The target was a LUD domain-containing protein with the sequence: MSVEPIATFESSLEDVGVELVRTTADEFESSLAPLLDSPAVGAPLPFENLSLPDTVETEPSVADLEAASTGVTAAGYGIADYGSVVIQGGANGEEPVSLYVDEHVAVVAASDILPDMDATFDRLAEDIRGGTGQAIIATGPSATADMGGLVKGAHGPIDVTVVLLEDR

The starting design was a 75-residue minibinder with the sequence: SIKDLTRDEIAFNLQEKLIDDMEEILRNRKELGIFAVKIETYVDKDGILIIKLIIYYKNKKGESDKKTKEYKGIN

Predicted starting complex, target first:
Amino acid sequence: MSVEPIATFESSLEDVGVELVRTTADEFESSLAPLLDSPAVGAPLPFENLSLPDTVETEPSVADLEAASTGVTAAGYGIADYGSVVIQGGANGEEPVSLYVDEHVAVVAASDILPDMDATFDRLAEDIRGGTGQAIIATGPSATADMGGLVKGAHGPIDVTVVLLEDR
Amino acid sequence: SIKDLTRDEIAFNLQEKLIDDMEEILRNRKELGIFAVKIETYVDKDGILIIKLIIYYKNKKGESDKKTKEYKGIN
């Protein structure tokens, strides 16, 4: 096991073509703003003292989702070995916000970057053992970026950015 | 008490199988066009734990598609 999960995560994100933006709670708004293309939709963030700007629609209609350029969600975990993020829940529309937009921005705490799949499923074991539960492992942009411009209306984002909260 | 132990052993084996399958999926994601895997869990009418992986991918025509793998335990 690497002793530096964040460094592994950054390397793996590069390998899958995902941009990493490092920030803090105080700098979050300024770090997020350049990543948002209008129209923007989002799911509420669970991080203390963080909120999405008013320009991000958090109760999107179907029409809002179909028109959206950027979707912003939290991720409960990152998987360092694979450059993937795990989006838990679904009660706040995280699935369509993350998978039906052109650009997905996933916000994750540095303390939630796990080294491997074993550690990830240890965190999910209660939901699996207890029955009903949902999670989405976002594995990177859909298709290659070059081919993404030729496919319209496809599920899955063409661009993915991970915003890492280094002070969480 | 024996049923309780069997359920715990099955849950553990199911997790190992899921981890092995998920790592194979992620290792090959680029070649297979995979962009997300959704995990759904529920208990069916017979009390059996069901775990579904819904694998979202782009096919060779660039169209979004999905396929499902199911894993069944013993209650």
């Amino acid at each position: 096991m690497s002793v530096e999960p964040i460094a592994t995560f950054e390397s793996s994100l590069e390998d899958v073509g995902v941009e990493l933006v490092r920030t803090t709670a105080d700098e979050f708004e300024s770090s997020l703003a350049p990543l948002l293309d209008s129209p923007a939709v989002g799911a509420p963030l669970p991080f203390e003292n963080l909120s999405l700007p008013d320009t991000v629609e958090t109760e999107p209609s179907v029409a809002d989702l179909e028109a959206a350029s950027t979707g912003v969600t939290a991720a409960g975990y990152g998987i360092a070995d694979y450059g993937s993020v795990v989006i838990q829940g679904g009660a706040n529309g995280e699935e369509p916000v993350s998978l039906y937009v052109d650009e997905h921005v996933a916000v994750v705490a540095a303390s939630d970057i796990l080294p491997d799949m074993d550690a990830t499923f240890d965190r999910l074991a209660e939901d699996i053992r207890g029955g009903t539960g949902q999670a989405i492992i976002a594995t990177g942009p859909s298709a290659t970026a070059d081919m993404g411009g030729l496919v319209k209306g496809a599920h899955g984002p063409i661009d993915v950015t991970v915003v890492l909260l280094e002070d969480r | 008490s024996i049923k309780d132990l069997t359920r715990d052993e099955i849950a553990f084996n199911l997790q190992e199988k899921l981890i092995d399958d998920m790592e194979e999926i992620l290792r090959n994601r680029k070649e297979l066009g995979i962009f997300a895997v959704k995990i759904e869990t529920y208990v069916d009418k017979d009390g059996i734990l069901i775990i579904k992986l819904i694998i979202y991918y782009k096919n060779k025509k660039g169209e979004s598609d999905k396929k499902t793998k199911e894993y069944k335990g013993i209650n």

All structures and binding outcomes described here were computed rather than measured.

As a variant of the starting design, R29→Y was predicted to be a weaker binder. From the binder's first helix, R29 had lain against target T139 and G140, hydrogen bonding to the side chain of T139 and the backbone of T139 and P141. Tyrosine exchanged all of this for a contact with target V16, probably because it could not reproduce arginine's array of hydrogen-bond donors. The starting sequence remained the working design.

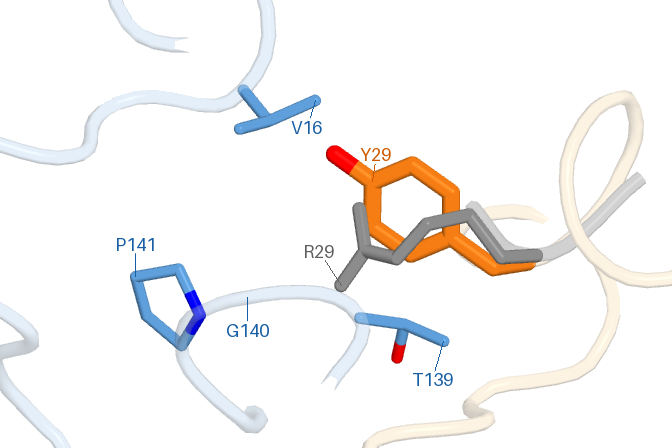
R29→Y is shown near target V16, T139, G140 and P141, with the old side chain in gray, the new one in orange and target residues in blue. In every panel, a dashed line is a polar contact in that particular model; the text follows the consensus of the predictions, so the two can differ.

With V37→L in place, the binder roughly matched the working design in predicted affinity. This position in the first strand paired with target I137 through a backbone hydrogen bond, which survived the substitution. The longer leucine also touched I137, but binder M22 and I39 lost contact with target F121. These changes may have offset one another, and valine was retained.

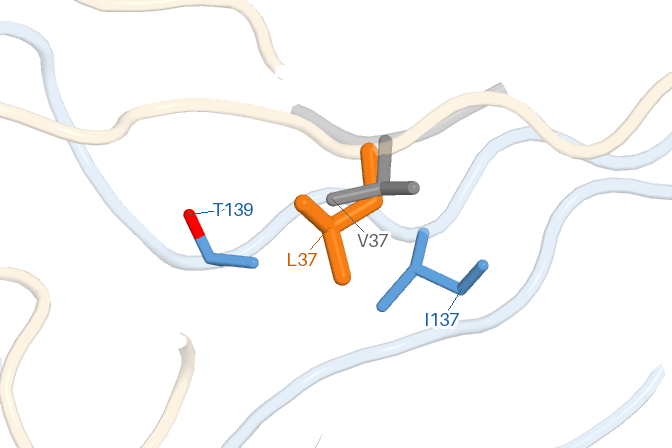
V37→L is shown beside target I137 and T139.

Predicted affinity for the K58→L variant stayed about the same. In the second strand, lysine had rested against target S142 and hydrogen bonded to the backbone of H155. Leucine preserved only the S142 contact, while binder S64 traded its contact with target H155 for a hydrogen bond to the backbone of A154. The lysine's bond thus appeared dispensable or replaceable, but the mutation was not kept.

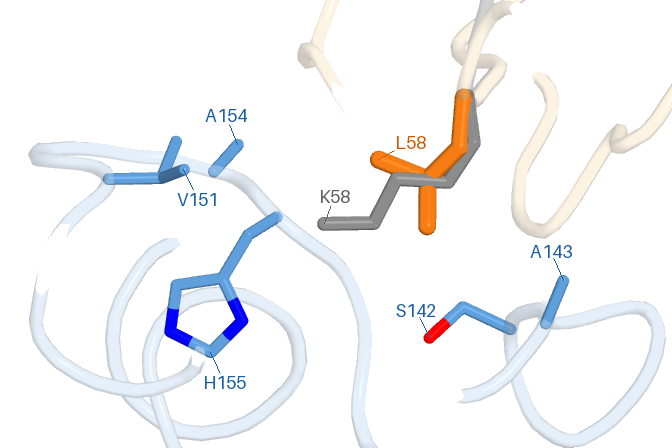
K58→L is shown with target S142, A143, A154 and H155.

For the F35→S variant, the computed binding affinity declined sharply. At the start of the binder's first strand, the phenyl ring had nestled among target L99, S142, H155 and G156. Serine maintained the main-chain hydrogen bonds to target T139, but of the ring's neighbours it reached only G156. Strand pairing apparently could not compensate for the loss of a large hydrophobic side chain, and the variant was discarded.

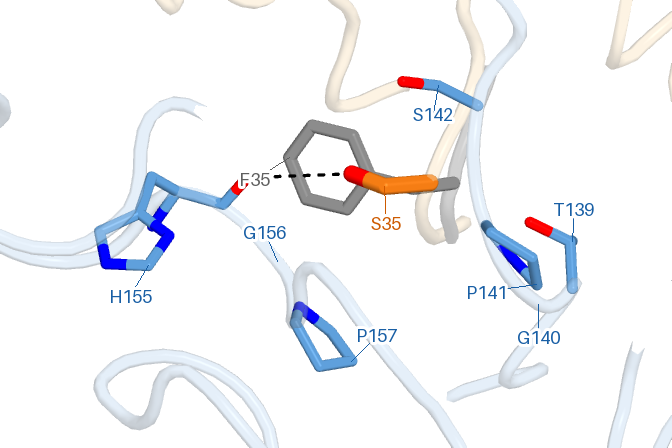
F35→S is shown among target T139, S142, H155 and G156.

Our model estimated that L49→S did not appreciably change binding. The second-strand leucine had touched target I128, whereas serine found no lasting partner, and binder I51 also lost contact with I128. These hydrophobic contacts therefore seemed to contribute little. The working design kept its leucine.

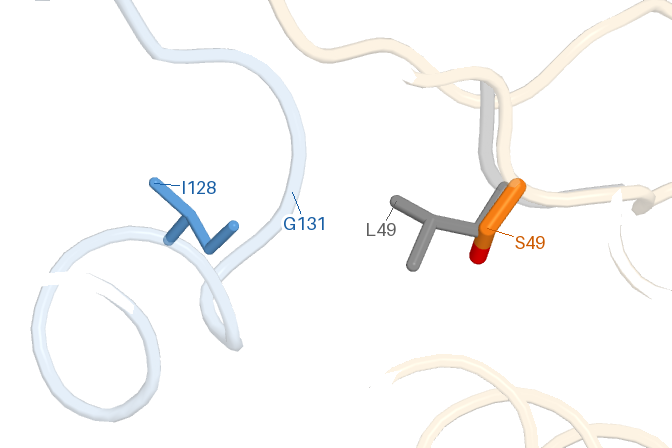
L49→S is shown near target I128 and G131.

The F35→N variant was predicted to be a far weaker binder than the working design. Like serine, asparagine retained the main-chain bonds to target T139 and the contact with G156, but lost L99, S142 and H155. In the binder's helix, Q15 and I19 also gave up contacts. The similar result with both polar replacements suggested that this site depended on the bulk and nonpolar surface of phenylalanine, which stayed in place.

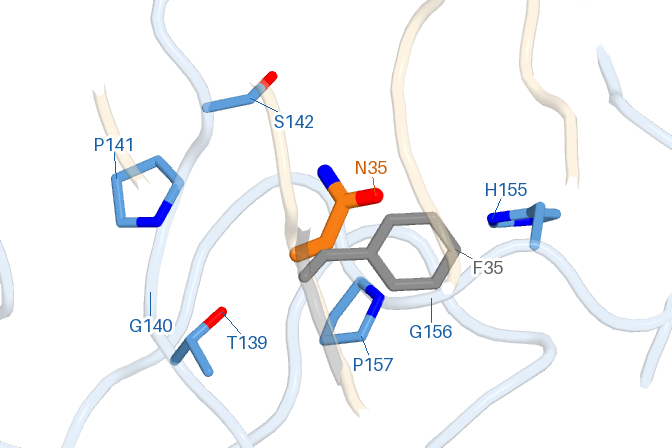
F35→N is shown among target T139, S142, H155 and G156.

With T41→S in place, the binder outperformed the working design in the predictions. In the first strand, threonine had touched target I128 and hydrogen bonded to the backbone of G131 and G133. Serine kept the I128 contact and the bonds to G133, lay against G131, and formed new hydrogen bonds to the backbone of I128 and T132. Removing the methyl group may have let the hydroxyl settle more favorably where the target helix gave way to a loop. Elsewhere, binder I39 gained a contact with target I128, and binder R29 switched a hydrogen bond from the backbone of target P141 to that of Y82. This variant became the working design.

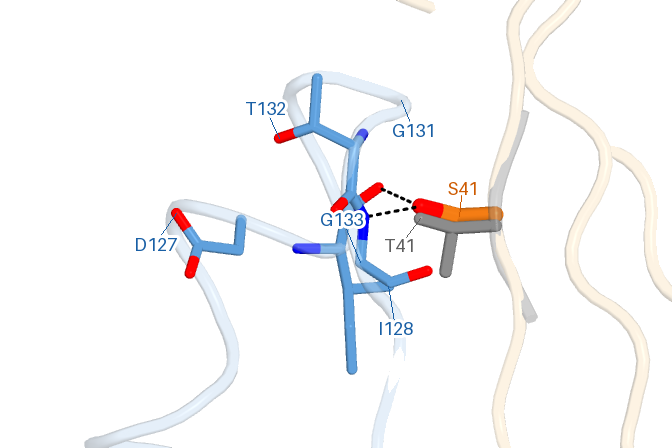
T41→S is shown with target I128, G131, T132 and G133.

Predicted affinity for the Q15→K variant went down. From the binder's first helix, glutamine had both leaned against target F121 and hydrogen bonded to D122. Lysine made a salt bridge with D122 but left F121, and binder S41 lost its bond to the backbone of target I128. The charge pair presumably did not repay the disturbed fit, and the mutation was rejected.

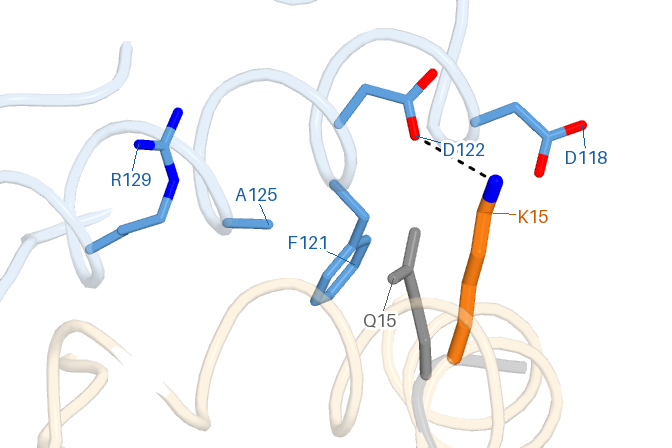
Q15→K is shown facing target D118, F121 and D122.

For the Y56→F variant, the modelled binding affinity held roughly steady. Removing the hydroxyl from this second-strand residue eliminated a hydrogen bond to target E95, while the ring stayed against A154 and gained a contact with L99. Nonpolar contact may have substituted for the polar bond. The change was not carried forward.

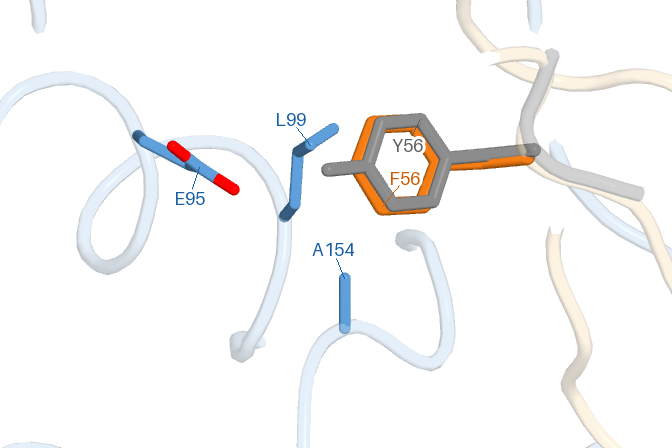
Y56→F is shown beside target E95, L99 and A154.

Our model estimated that G33→N left binding essentially unchanged. In the loop between the binder's first helix and first strand, neither residue engaged the target consistently, which probably explained the tolerance. A new contact between binder A11 and target R129 brought no evident benefit, and glycine was retained.

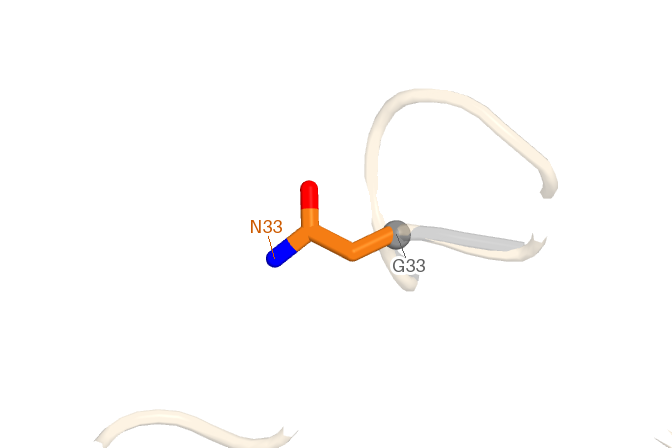
G33→N is shown with no target residue close enough to be drawn.

The Y56→M variant was predicted to be about as effective a binder as the working design. Methionine gave up the tyrosine's hydrogen bond to target E95 and its contact with A154, reaching L99 instead. Together with Y56→F, this suggested that neither the hydroxyl nor the ring was essential when a hydrophobic side chain could meet L99. Tyrosine again remained.

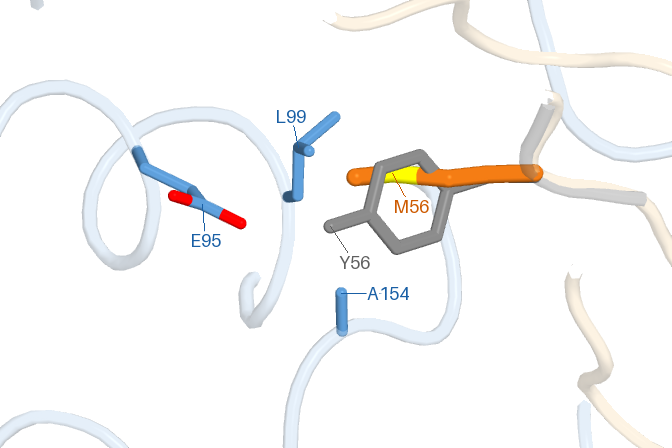
Y56→M is shown beside target E95, L99 and A154.

With R29→Q in place, the binder was predicted to underperform the working design. In that background, arginine had touched target Y82 and hydrogen bonded to S84 and to the backbone of Y82 and T139. The shorter, neutral glutamine only grazed target V16 and T139. As with tyrosine, the loss of arginine's hydrogen-bond network was the likely cause, and the mutation was dropped.

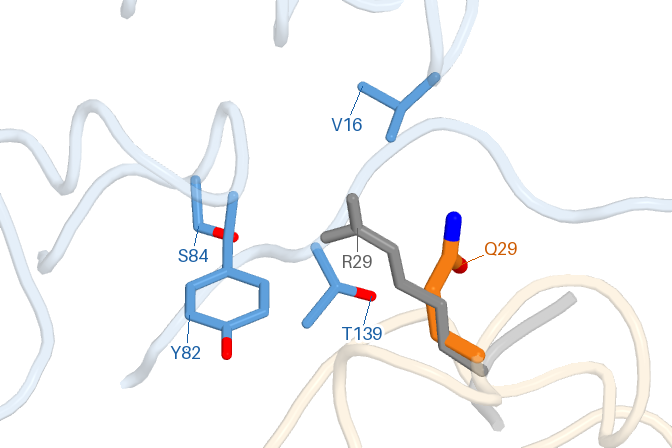
R29→Q is shown with target V16, Y82, S84 and T139.

Predicted affinity for the I19→G variant stayed much the same. Isoleucine had extended from the first helix over target M117, D118 and F121, whereas glycine merely brushed F121, and binder Q15 and E23 lost hydrogen bonds. However, binder I2, L5 and R7 gained interactions with target I128, R129 and A125, respectively. Engagement of the amino terminus may have masked a local cost. The variant was not adopted.

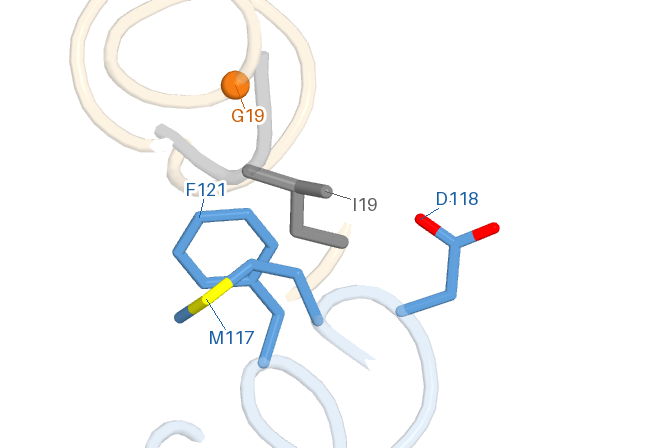
I19→G is shown facing target M117, D118 and F121.

For the D21→P variant, the predicted binding affinity improved. Neither residue made a persistent target contact from this position in the first helix, so local contacts did not explain the result. Farther away, binder I2 met target I128, the backbone of binder L5 hydrogen bonded to target R129, and binder R7 bonded to the backbone of target D122, although binder R29 and I39 lost some interactions. Proline tends to bend or break helices and may have repositioned the amino-terminal segment. This remained uncertain, since similar contacts had accompanied I19→G without a gain. The variant became the working design.

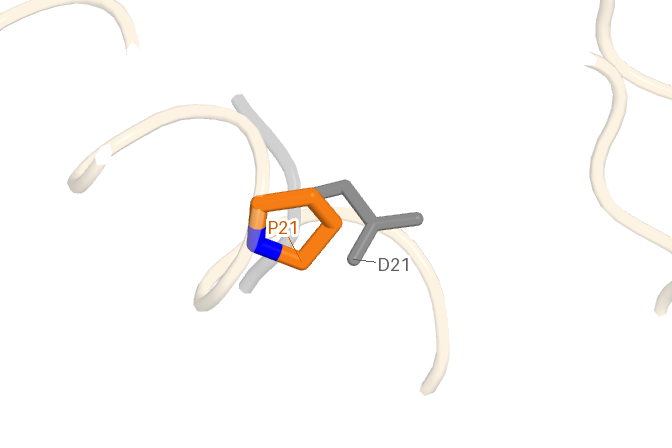
D21→P is shown with no target residue near enough to be drawn.

Our model estimated that K30→H made little difference to binding. Late in the first helix, lysine had hydrogen bonded to the backbone of target D15 and touched V16. Histidine sustained neither interaction, while binder L14 gained a contact with target I128. The lysine's contacts seemed less important than those of its neighbour R29, but the mutation offered no advantage and was left out.

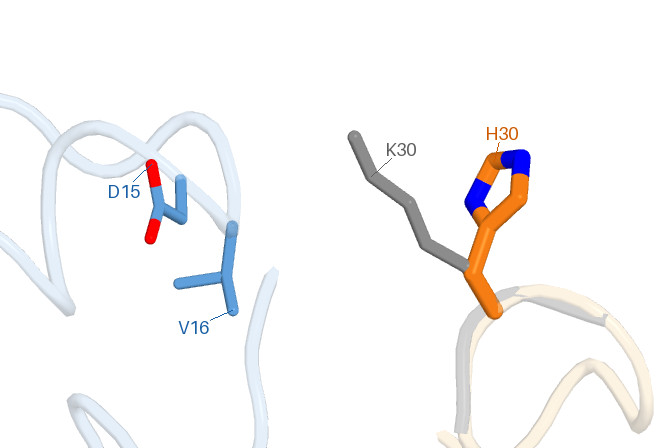
K30→H is shown near target D15 and V16.

The best design overall was T41→S/D21→P, which had a confidently modelled interface and was predicted to bind far better than the starting design. Its sequence was: SIKDLTRDEIAFNLQEKLIDPMEEILRNRKELGIFAVKIESYVDKDGILIIKLIIYYKNKKGESDKKTKEYKGIN

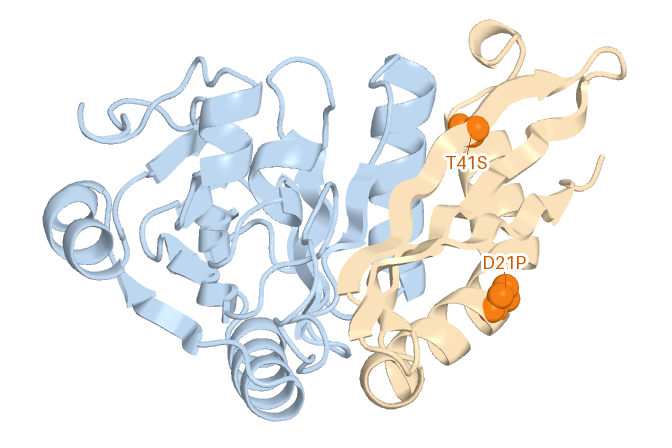
The whole final complex is shown with the target in pale blue, the binder in pale orange and the T41→S/D21→P side chains as orange spheres.

Taken together, the predictions favored a binder that paired its first strand, through F35, V37 and I39, with the backbone of target T139, I137 and A135, while its helix laid L14, L18, I19 and M22 over the hydrophobic surface around target F121. The clearest preferences in the binder were for a large hydrophobic ring at position 35, the reach and hydrogen-bond donors of arginine at 29, and glutamine rather than lysine at 15. Serine at 41 and, in that background, proline at 21 each improved predicted binding, although neither was among the steady contacts of the final complex, so their effects may have been partly indirect. Binder positions 19, 30, 33, 37, 49, 56 and 58 tolerated the individual substitutions tried. The changes the predictions argued against were small polar residues at 35, replacements that dismantled the hydrogen bonds of R29, and a salt bridge to target D122 gained at the expense of contact with F121.